The binder, an antibody Fv, covered a mixed surface on phosphoribosylpyrophosphate synthetase from Cytophagia: the start of a helix near the N-terminus, neighbouring strands, and several loops and helical turns rich in acidic residues. All structures and outcomes here were computed rather than measured, and real binding may differ.

Target sequence: MMKTNEETLSQVMATLNERGYKEQFELTEDGVNALASKQKFKPTDLKIIKKYRFDGMTNPGDESTLYSLESKGGLKGTLVISGDVNSEEHQTVLNQIPEE

Starting design: VH: QVQLVQSGAEVKKPGASVKVSCKASGYTFTGYNLNWMRQAPGQGLEWMGWINPKTGEPTYADKFQGRVTFTLDTSISTAYMELSRLRSDDTAVYYCARNSQGLVWGAYWGQGTLVTVSS VL: DVVMTQSPLSLPVTLGQPASISCRSSQSLLYRKGIIYLHWYLQKPGQSPQLLIYLVFLRFSGVPDRFSGSGSGTDFTLKISRVEAEDVGVYYCMQTLQGTATFGQGTKLEIK

Here is the predicted structure of the unmutated complex.
Amino acid sequence: MMKTNEETLSQVMATLNERGYKEQFELTEDGVNALASKQKFKPTDLKIIKKYRFDGMTNPGDESTLYSLESKGGLKGTLVISGDVNSEEHQTVLNQIPEE
Amino acid sequence: QVQLVQSGAEVKKPGASVKVSCKASGYTFTGYNLNWMRQAPGQGLEWMGWINPKTGEPTYADKFQGRVTFTLDTSISTAYMELSRLRSDDTAVYYCARNSQGLVWGAYWGQGTLVTVSS
Amino acid sequence: DVVMTQSPLSLPVTLGQPASISCRSSQSLLYRKGIIYLHWYLQKPGQSPQLLIYLVFLRFSGVPDRFSGSGSGTDFTLKISRVEAEDVGVYYCMQTLQGTATFGQGTKLEIK
Repeated sequence: MMKTNEETLSQVMATLNERGYKEQFELTEDGVNALASKQKFKPTDLKIIKKYRFDGMTNPGDESTLYSLESKGGLKGTLVISGDVNSEEHQTVLNQIPEE
Repeated sequence: QVQLVQSGAEVKKPGASVKVSCKASGYTFTGYNLNWMRQAPGQGLEWMGWINPKTGEPTYADKFQGRVTFTLDTSISTAYMELSRLRSDDTAVYYCARNSQGLVWGAYWGQGTLVTVSS
Repeated sequence: DVVMTQSPLSLPVTLGQPASISCRSSQSLLYRKGIIYLHWYLQKPGQSPQLLIYLVFLRFSGVPDRFSGSGSGTDFTLKISRVEAEDVGVYYCMQTLQGTATFGQGTKLEIK
């Protein structure tokens, strides 16, 4: 993924929200939780629509990646992952989510 | 459902130490950083630091460096905050709070633990 | 240290009217071109604080859309488009630049 985006993370998330990506997702060790709807998903129930990379973390070497996700049932939302903090089990789950 | 349940209120004398626990449930304990905050009666919130429960690595606010220690017992999904050499101005409600991924600080809070330091 | 200054410290409002709370940081909260590290919390009477807005603009899960954040650099604003009775409490801004945190002094919102 090339770093060609000059927008801030907040600006991109606001744009995605306007386009219907209103859910907020978080990774668990075996899947993905939707925070607002309280739904739990297997990684294969979701699809990465787009990735956005940001040089915005305060810790050296950290990057943030924003994912727009859609579920098989049409739920749309975003997932934000910073660097590698608390990331090994979560990275495994993230790698299992199909890309479009 | 994410829950953070803290230990009960404590009364301590100046010079003593206090250890507050924060038991997590409803999520994978090692997957999210935990903050500690406090709030003196009638006052604002004050951040004390945070701990990475995967690595056990803490970061302490400068004001508390040398007096506060964050520890964990991952086998029971519990974090601890110990504050030593207590003074009367350490009287406060102490909170633990969990982050979420991707820069969301203090997404879920414990109920608070009143620590009263009096002679 | 980054100093966070809120105004007003006390904010009486009429039910159904808008409210606005200002927060100013002693240095820019924009890290490079990527992220602005400013967040808002509400502490309702007798309760633990709750996250309202993170990264200046983003409503946390379950927060009503009458809450909005704005600002850049050092000057930030939380707005409530129509104040409801359940909005009473103390509002705090918080910065997380450089991996540590500092709260503003708080703004007590009351219904007059």

Binder residues carry H: for the heavy chain or L: for the light and are numbered sequentially along each chain; target residues have no prefix. At the start, H:Y32, H:R98, H:S100 and H:Q101 gathered around the strand residue E26, while CDR-L1 and CDR-L2 met the helix at L9, S10 and M13. Each step was made on the working design, the best one up to that point.

Step 1, H:T28K in CDR-H1, left predicted affinity about the same. The lysine lay against E29 as the threonine had and added a salt bridge to E89, but hydrogen bonds to H90 and Q24 were lost elsewhere, perhaps offsetting the gain. The starting sequence remained the working design.

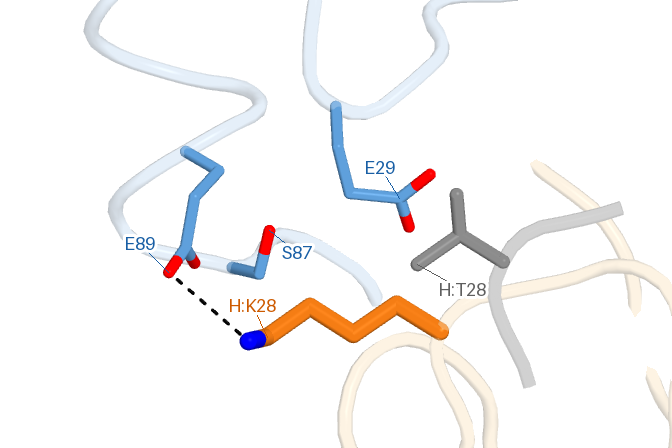
H:T28K beside E29, S87 and E89, with the old side chain gray, the new one orange and target residues blue. These views use one predicted model apiece and draw its polar contacts as dashes; the text goes by what most predictions agree on, which may be fewer bonds.

Step 2 combined H:R98P/L:F57H/L:R59K, and the modelled interaction got weaker. H:R98 in CDR-H3 had formed a salt bridge with E26; in CDR-L2, L:F57 had rested on S10 and the backbone of L:R59 had hydrogen-bonded to Q24. The variant could not be placed reliably and was dropped. Losing the salt bridge to a rigid, uncharged proline was a plausible cause, though not an isolated one.

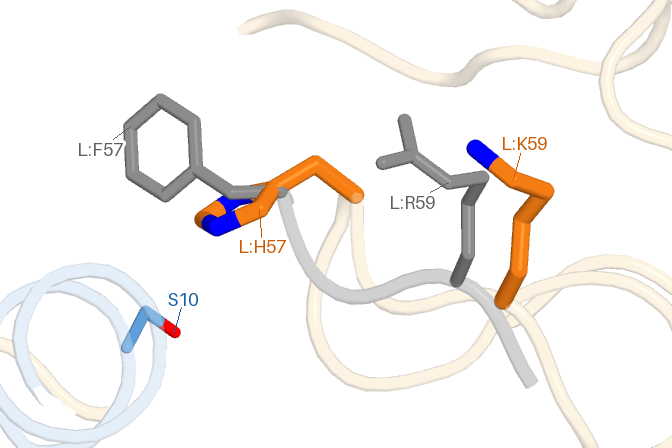
L:F57H and L:R59K, shown with S10.

With H:T28K/H:K54Y/L:F57L in step 3, predicted affinity increased. H:K28 again paired with E89. In CDR-H2, tyrosine settled against N86, which the lysine had only grazed, and L:L57 kept the contact with S10 while reaching Q11. Since H:T28K alone had changed little, the gain probably involved one or both of its companions. All three were carried forward.

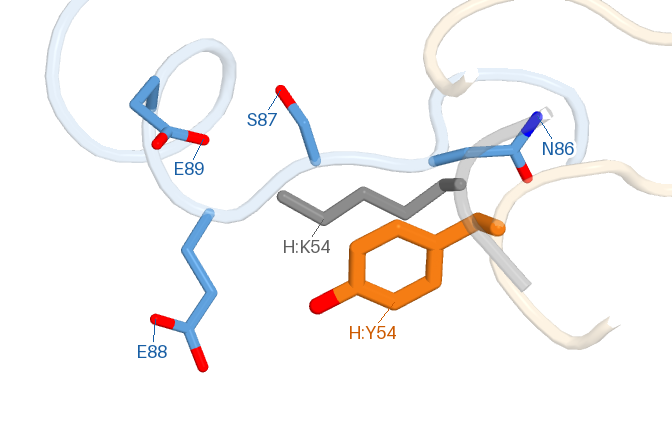
H:K54Y next to N86, S87, E88 and E89.

Step 4, L:T96A in CDR-L3, was predicted to diminish binding greatly and was discarded. The threonine had made no consistent contact with the target, and the variant's placement was uncertain, so contacts did not explain the loss. The threonine may have supported the shape of the binding loops.

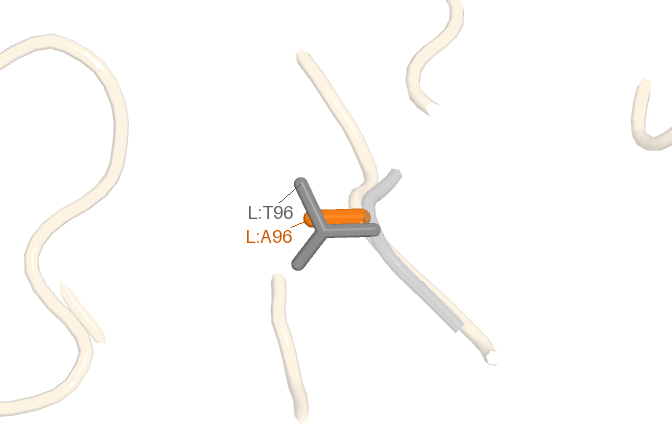
L:T96A, with no target residue near enough to be drawn.

In step 5, L:G34I in CDR-L1 made the modelled interaction much weaker. The glycine had shared a main-chain hydrogen bond with L9, whereas the variant yielded no dependable binding geometry. A side chain that branches right beside the backbone may have fitted this close approach poorly. The mutation was not kept.

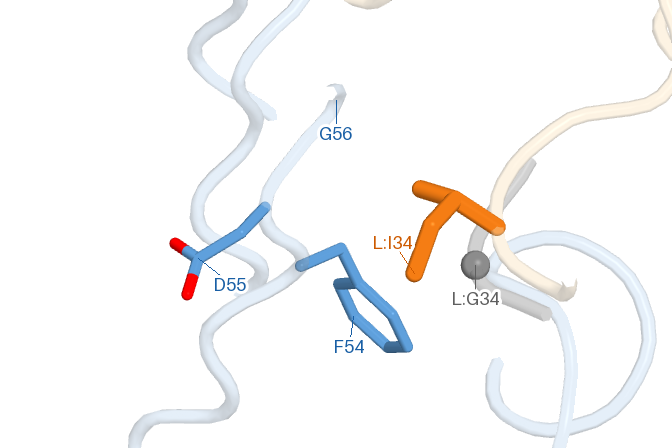
L:G34I near F54, D55 and G56.

Step 6 introduced H:N52S/H:Q101N/L:K33L, and predicted affinity decreased sharply. H:N52 had only brushed N86, and L:K33 had done the same at N5, E7 and T8. H:Q101, however, had lain against E26 and L27 and hydrogen-bonded to the L27 backbone, so shortening its reach was the likeliest cause. No trustworthy model of the complex emerged to support that inference, and the set was dropped.

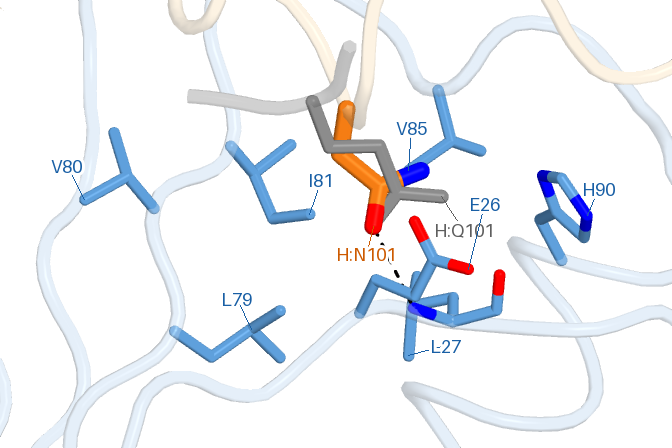
H:Q101N among E26, L27, L79, V80, I81 and H90.

Step 7, H:G31F in CDR-H1, was predicted to boost binding greatly. The glycine had scarcely reached D84 and N86. Phenylalanine nestled against L27, T28, E29, E89 and H90, and its backbone hydrogen-bonded to N86 and H90. H:Y32, H:R98 and H:S100 also regained contacts with E26. The ring apparently filled unused space between strand and helix and steadied the polar network beside it. It joined the working design.

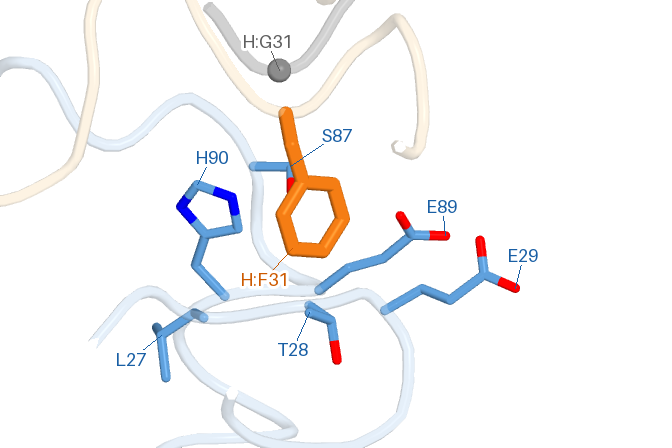
H:G31F with L27, T28, E29, S87, E89 and H90.

After H:G102I in step 8, the modelled interaction got far weaker. This CDR-H3 glycine had been in light contact with V80. Isoleucine leaned on S82 instead, while neighbouring H:Q101 lost its hold on E26, L79 and the L27 backbone and bonded to the F25 backbone. The added bulk seemed to displace the loop, and glycine was retained.

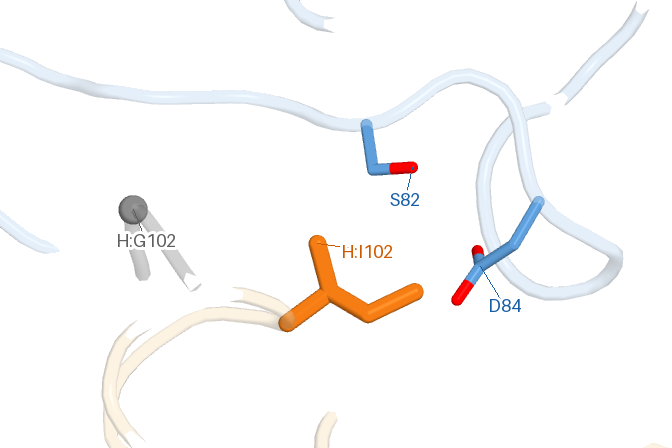
H:G102I near S82 and D84, with the earlier binder superimposed on the new pose.

Step 9, L:L55F in CDR-L2, brought a large decrease in predicted affinity. The backbone hydrogen bond to S10 survived and the ring gained contact with L9, yet H:Q101 again let go of E26, L79 and the L27 backbone. A larger residue against the helix may have shifted the whole Fv at the heavy chain's expense. Leucine stayed.

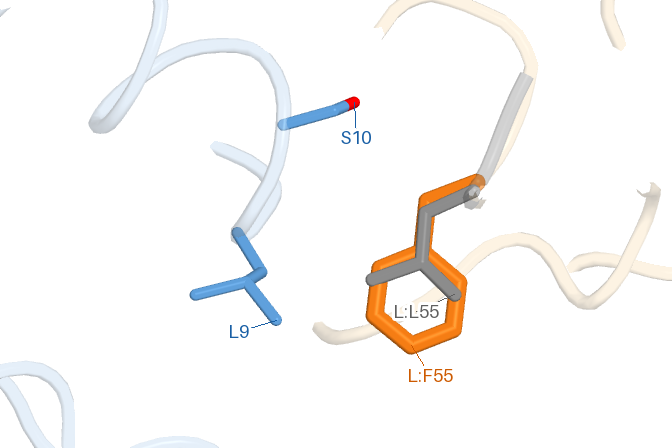
L:L55F beside L9 and S10.

Step 10, H:K28T/H:Q101S/L:Y31K, made the modelled interaction much weaker and was set aside. H:T28 exchanged the E89 salt bridge for a hydrogen bond to the E29 backbone. H:S101 only skimmed the target, where glutamine had bonded to the backbones of L27 and V80. In CDR-L1, lysine gave up the tyrosine's contacts with D55, G56 and M57 for a salt bridge to D62.

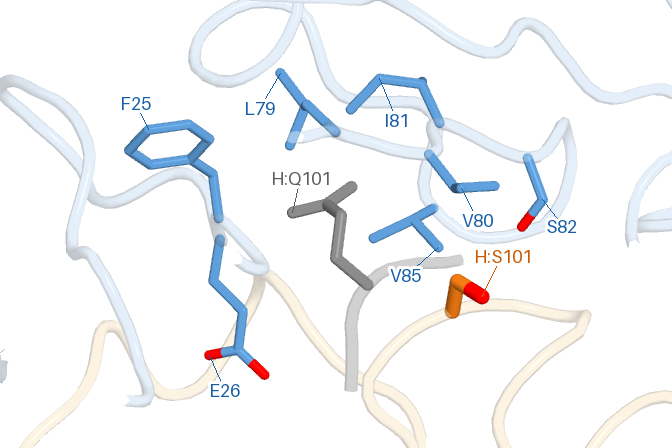
H:Q101S with F25, E26, L79, V80, I81 and S82.

Step 11 made L:Y31K alone, and predicted affinity was essentially unchanged. The D62 salt bridge and new contacts from L:R32 and L:K33 appeared to compensate for lost packing around M57. The mutation was not adopted, but with H:T28K also neutral on its own, it pointed to H:Q101S as the main liability in step 10.

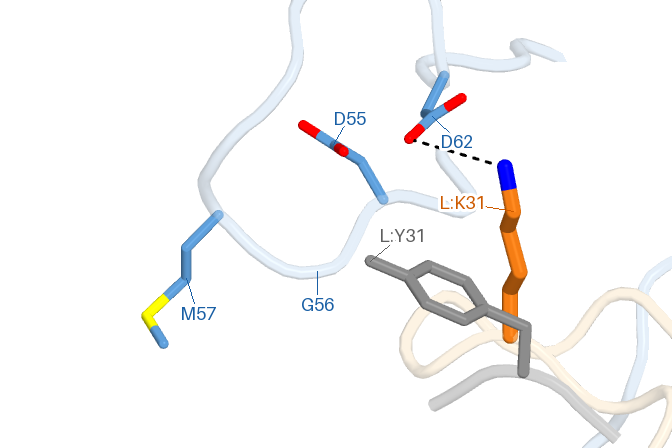
L:Y31K near D55, G56, M57 and D62.

Step 12 changed CDR-L1 with L:Y31K/L:G34R/L:Y37L, and the modelled interaction got stronger. L:R34 preserved the main-chain bond to L9, added a hydrogen bond to the E7 backbone and lay against F54. L:K31 hardly reached D62, and L:L37 lost the tyrosine's contacts with M57. Arginine therefore looked like the main contributor, although it was not tested alone. Unlike isoleucine, it is slender near the backbone, which may have let it fit. All three mutations entered the working design.

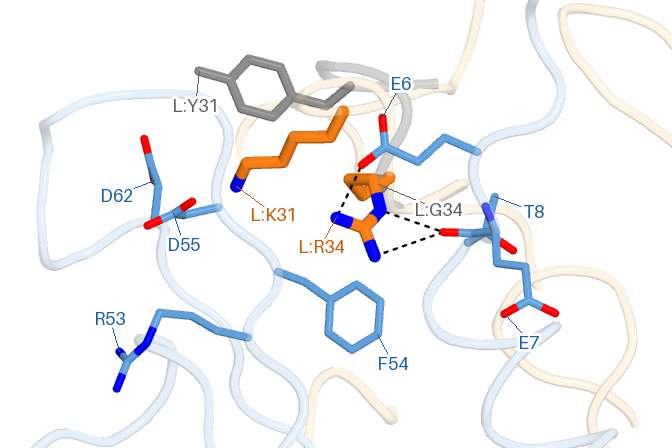
L:G34R and L:Y31K with E6, E7, T8, R53, F54, D55 and D62.

Step 13, H:S100N/H:L103R/L:I35R, was predicted to diminish binding severely. Asparagine lost the serine's hydrogen bond to E26, and H:R103 merely kept the leucine's contact with S82. L:R35 stayed on L9 but left F54 for hydrogen bonds to S64 and the D62 backbone. H:Q101 also lost its bond to V80. The new polar contacts seemingly could not repay these losses, and none of the mutations was kept.

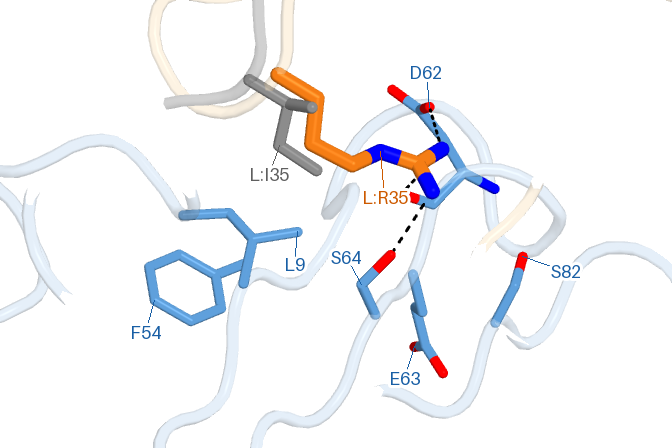
L:I35R among L9, F54, D62, E63, S64 and S82.

With H:Y32I/H:Q101Y/L:R59S in step 14, predicted affinity decreased steeply. H:I32 lost the tyrosine's grip on E26 and L27, and L:S59 lost the backbone bond to Q24. H:Y101 packed broadly and hydrogen-bonded to H90, but lacked the glutamine's bonds to L27 and V80. Extra packing may have been a poor substitute for bonds to the target's main chain, though the three effects could not be separated. The working design stood.

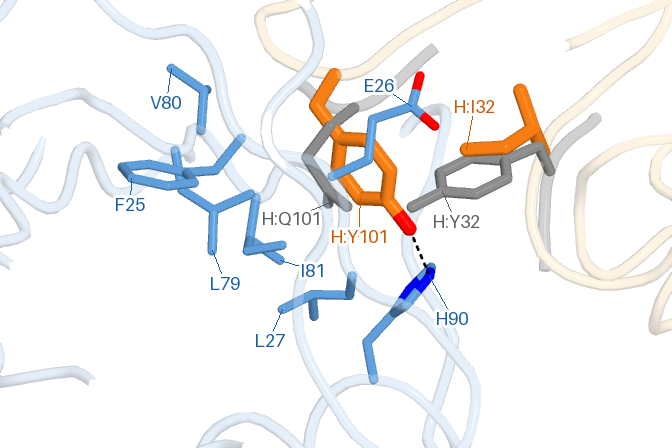
H:Q101Y and H:Y32I with F25, E26, L27, L79, V80, I81 and H90.

Step 15, L:R32L in CDR-L1, made no clear difference to the modelled interaction and was not adopted. Arginine had rested on D55, G56 and D62 without forming a salt bridge, and leucine retained G56 and D62. Positive charge here seemed dispensable despite the acidic surroundings.

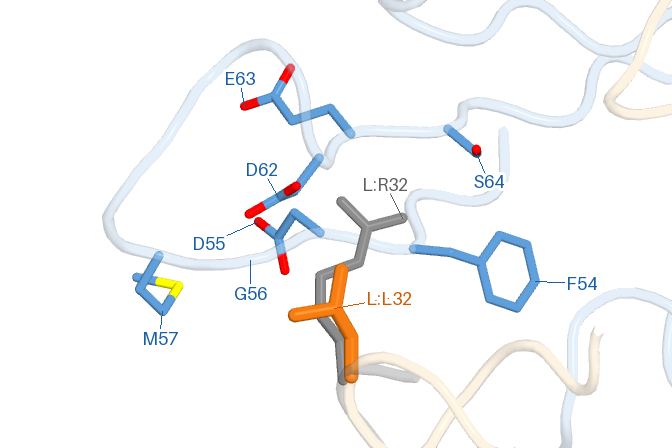
L:R32L near F54, D55, G56, M57 and D62.

The best design overall was the one from step 12, carrying H:T28K/H:G31F/H:K54Y and L:Y31K/L:G34R/L:Y37L/L:F57L. Its interface was modelled with confidence, and its predicted binding was far stronger than at the start.

Final design: VH: QVQLVQSGAEVKKPGASVKVSCKASGYKFTFYNLNWMRQAPGQGLEWMGWINPYTGEPTYADKFQGRVTFTLDTSISTAYMELSRLRSDDTAVYYCARNSQGLVWGAYWGQGTLVTVSS VL: DVVMTQSPLSLPVTLGQPASISCRSSQSLLKRKRIILLHWYLQKPGQSPQLLIYLVLLRFSGVPDRFSGSGSGTDFTLKISRVEAEDVGVYYCMQTLQGTATFGQGTKLEIK

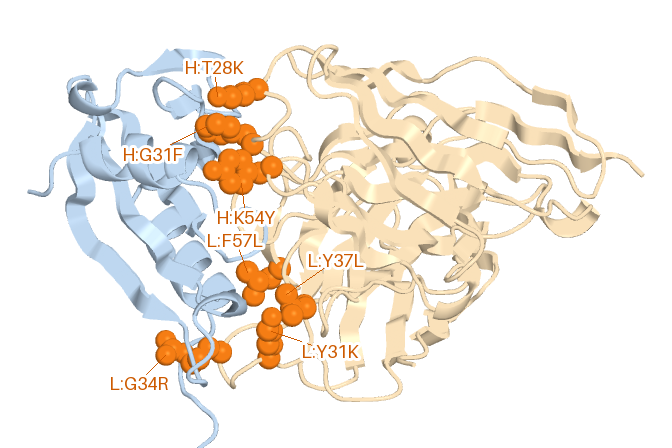
The final complex, with the target pale blue, the binder pale orange and side chains that differ from the start as orange spheres.

Taken together, the predictions favored a binder anchored on the strand at E26 and L27. That meant an aromatic ring at H:31, the clearest single gain, with H:Y32, H:R98 and H:S100 supplying packing, charge and a hydrogen bond to E26. Glutamine at H:101 had the length and amide group to link the L27 and V80 backbones, and every combination that replaced it fared much worse. In the light chain, the favored design held L9, S10 and Q24 through backbone hydrogen bonds, set aliphatic side chains at L:35, L:57 and L:58 against the helix, and reached E7 and F54 with arginine at L:34.

H:28, L:31 and L:32 were tolerant, and a new salt bridge at the edge of the site brought no predicted gain alone. The changes to avoid were bulk at H:102, an aromatic ring at L:55, isoleucine at L:34 and alanine in place of L:T96, along with any added contact that came at the cost of the network around E26 and L27.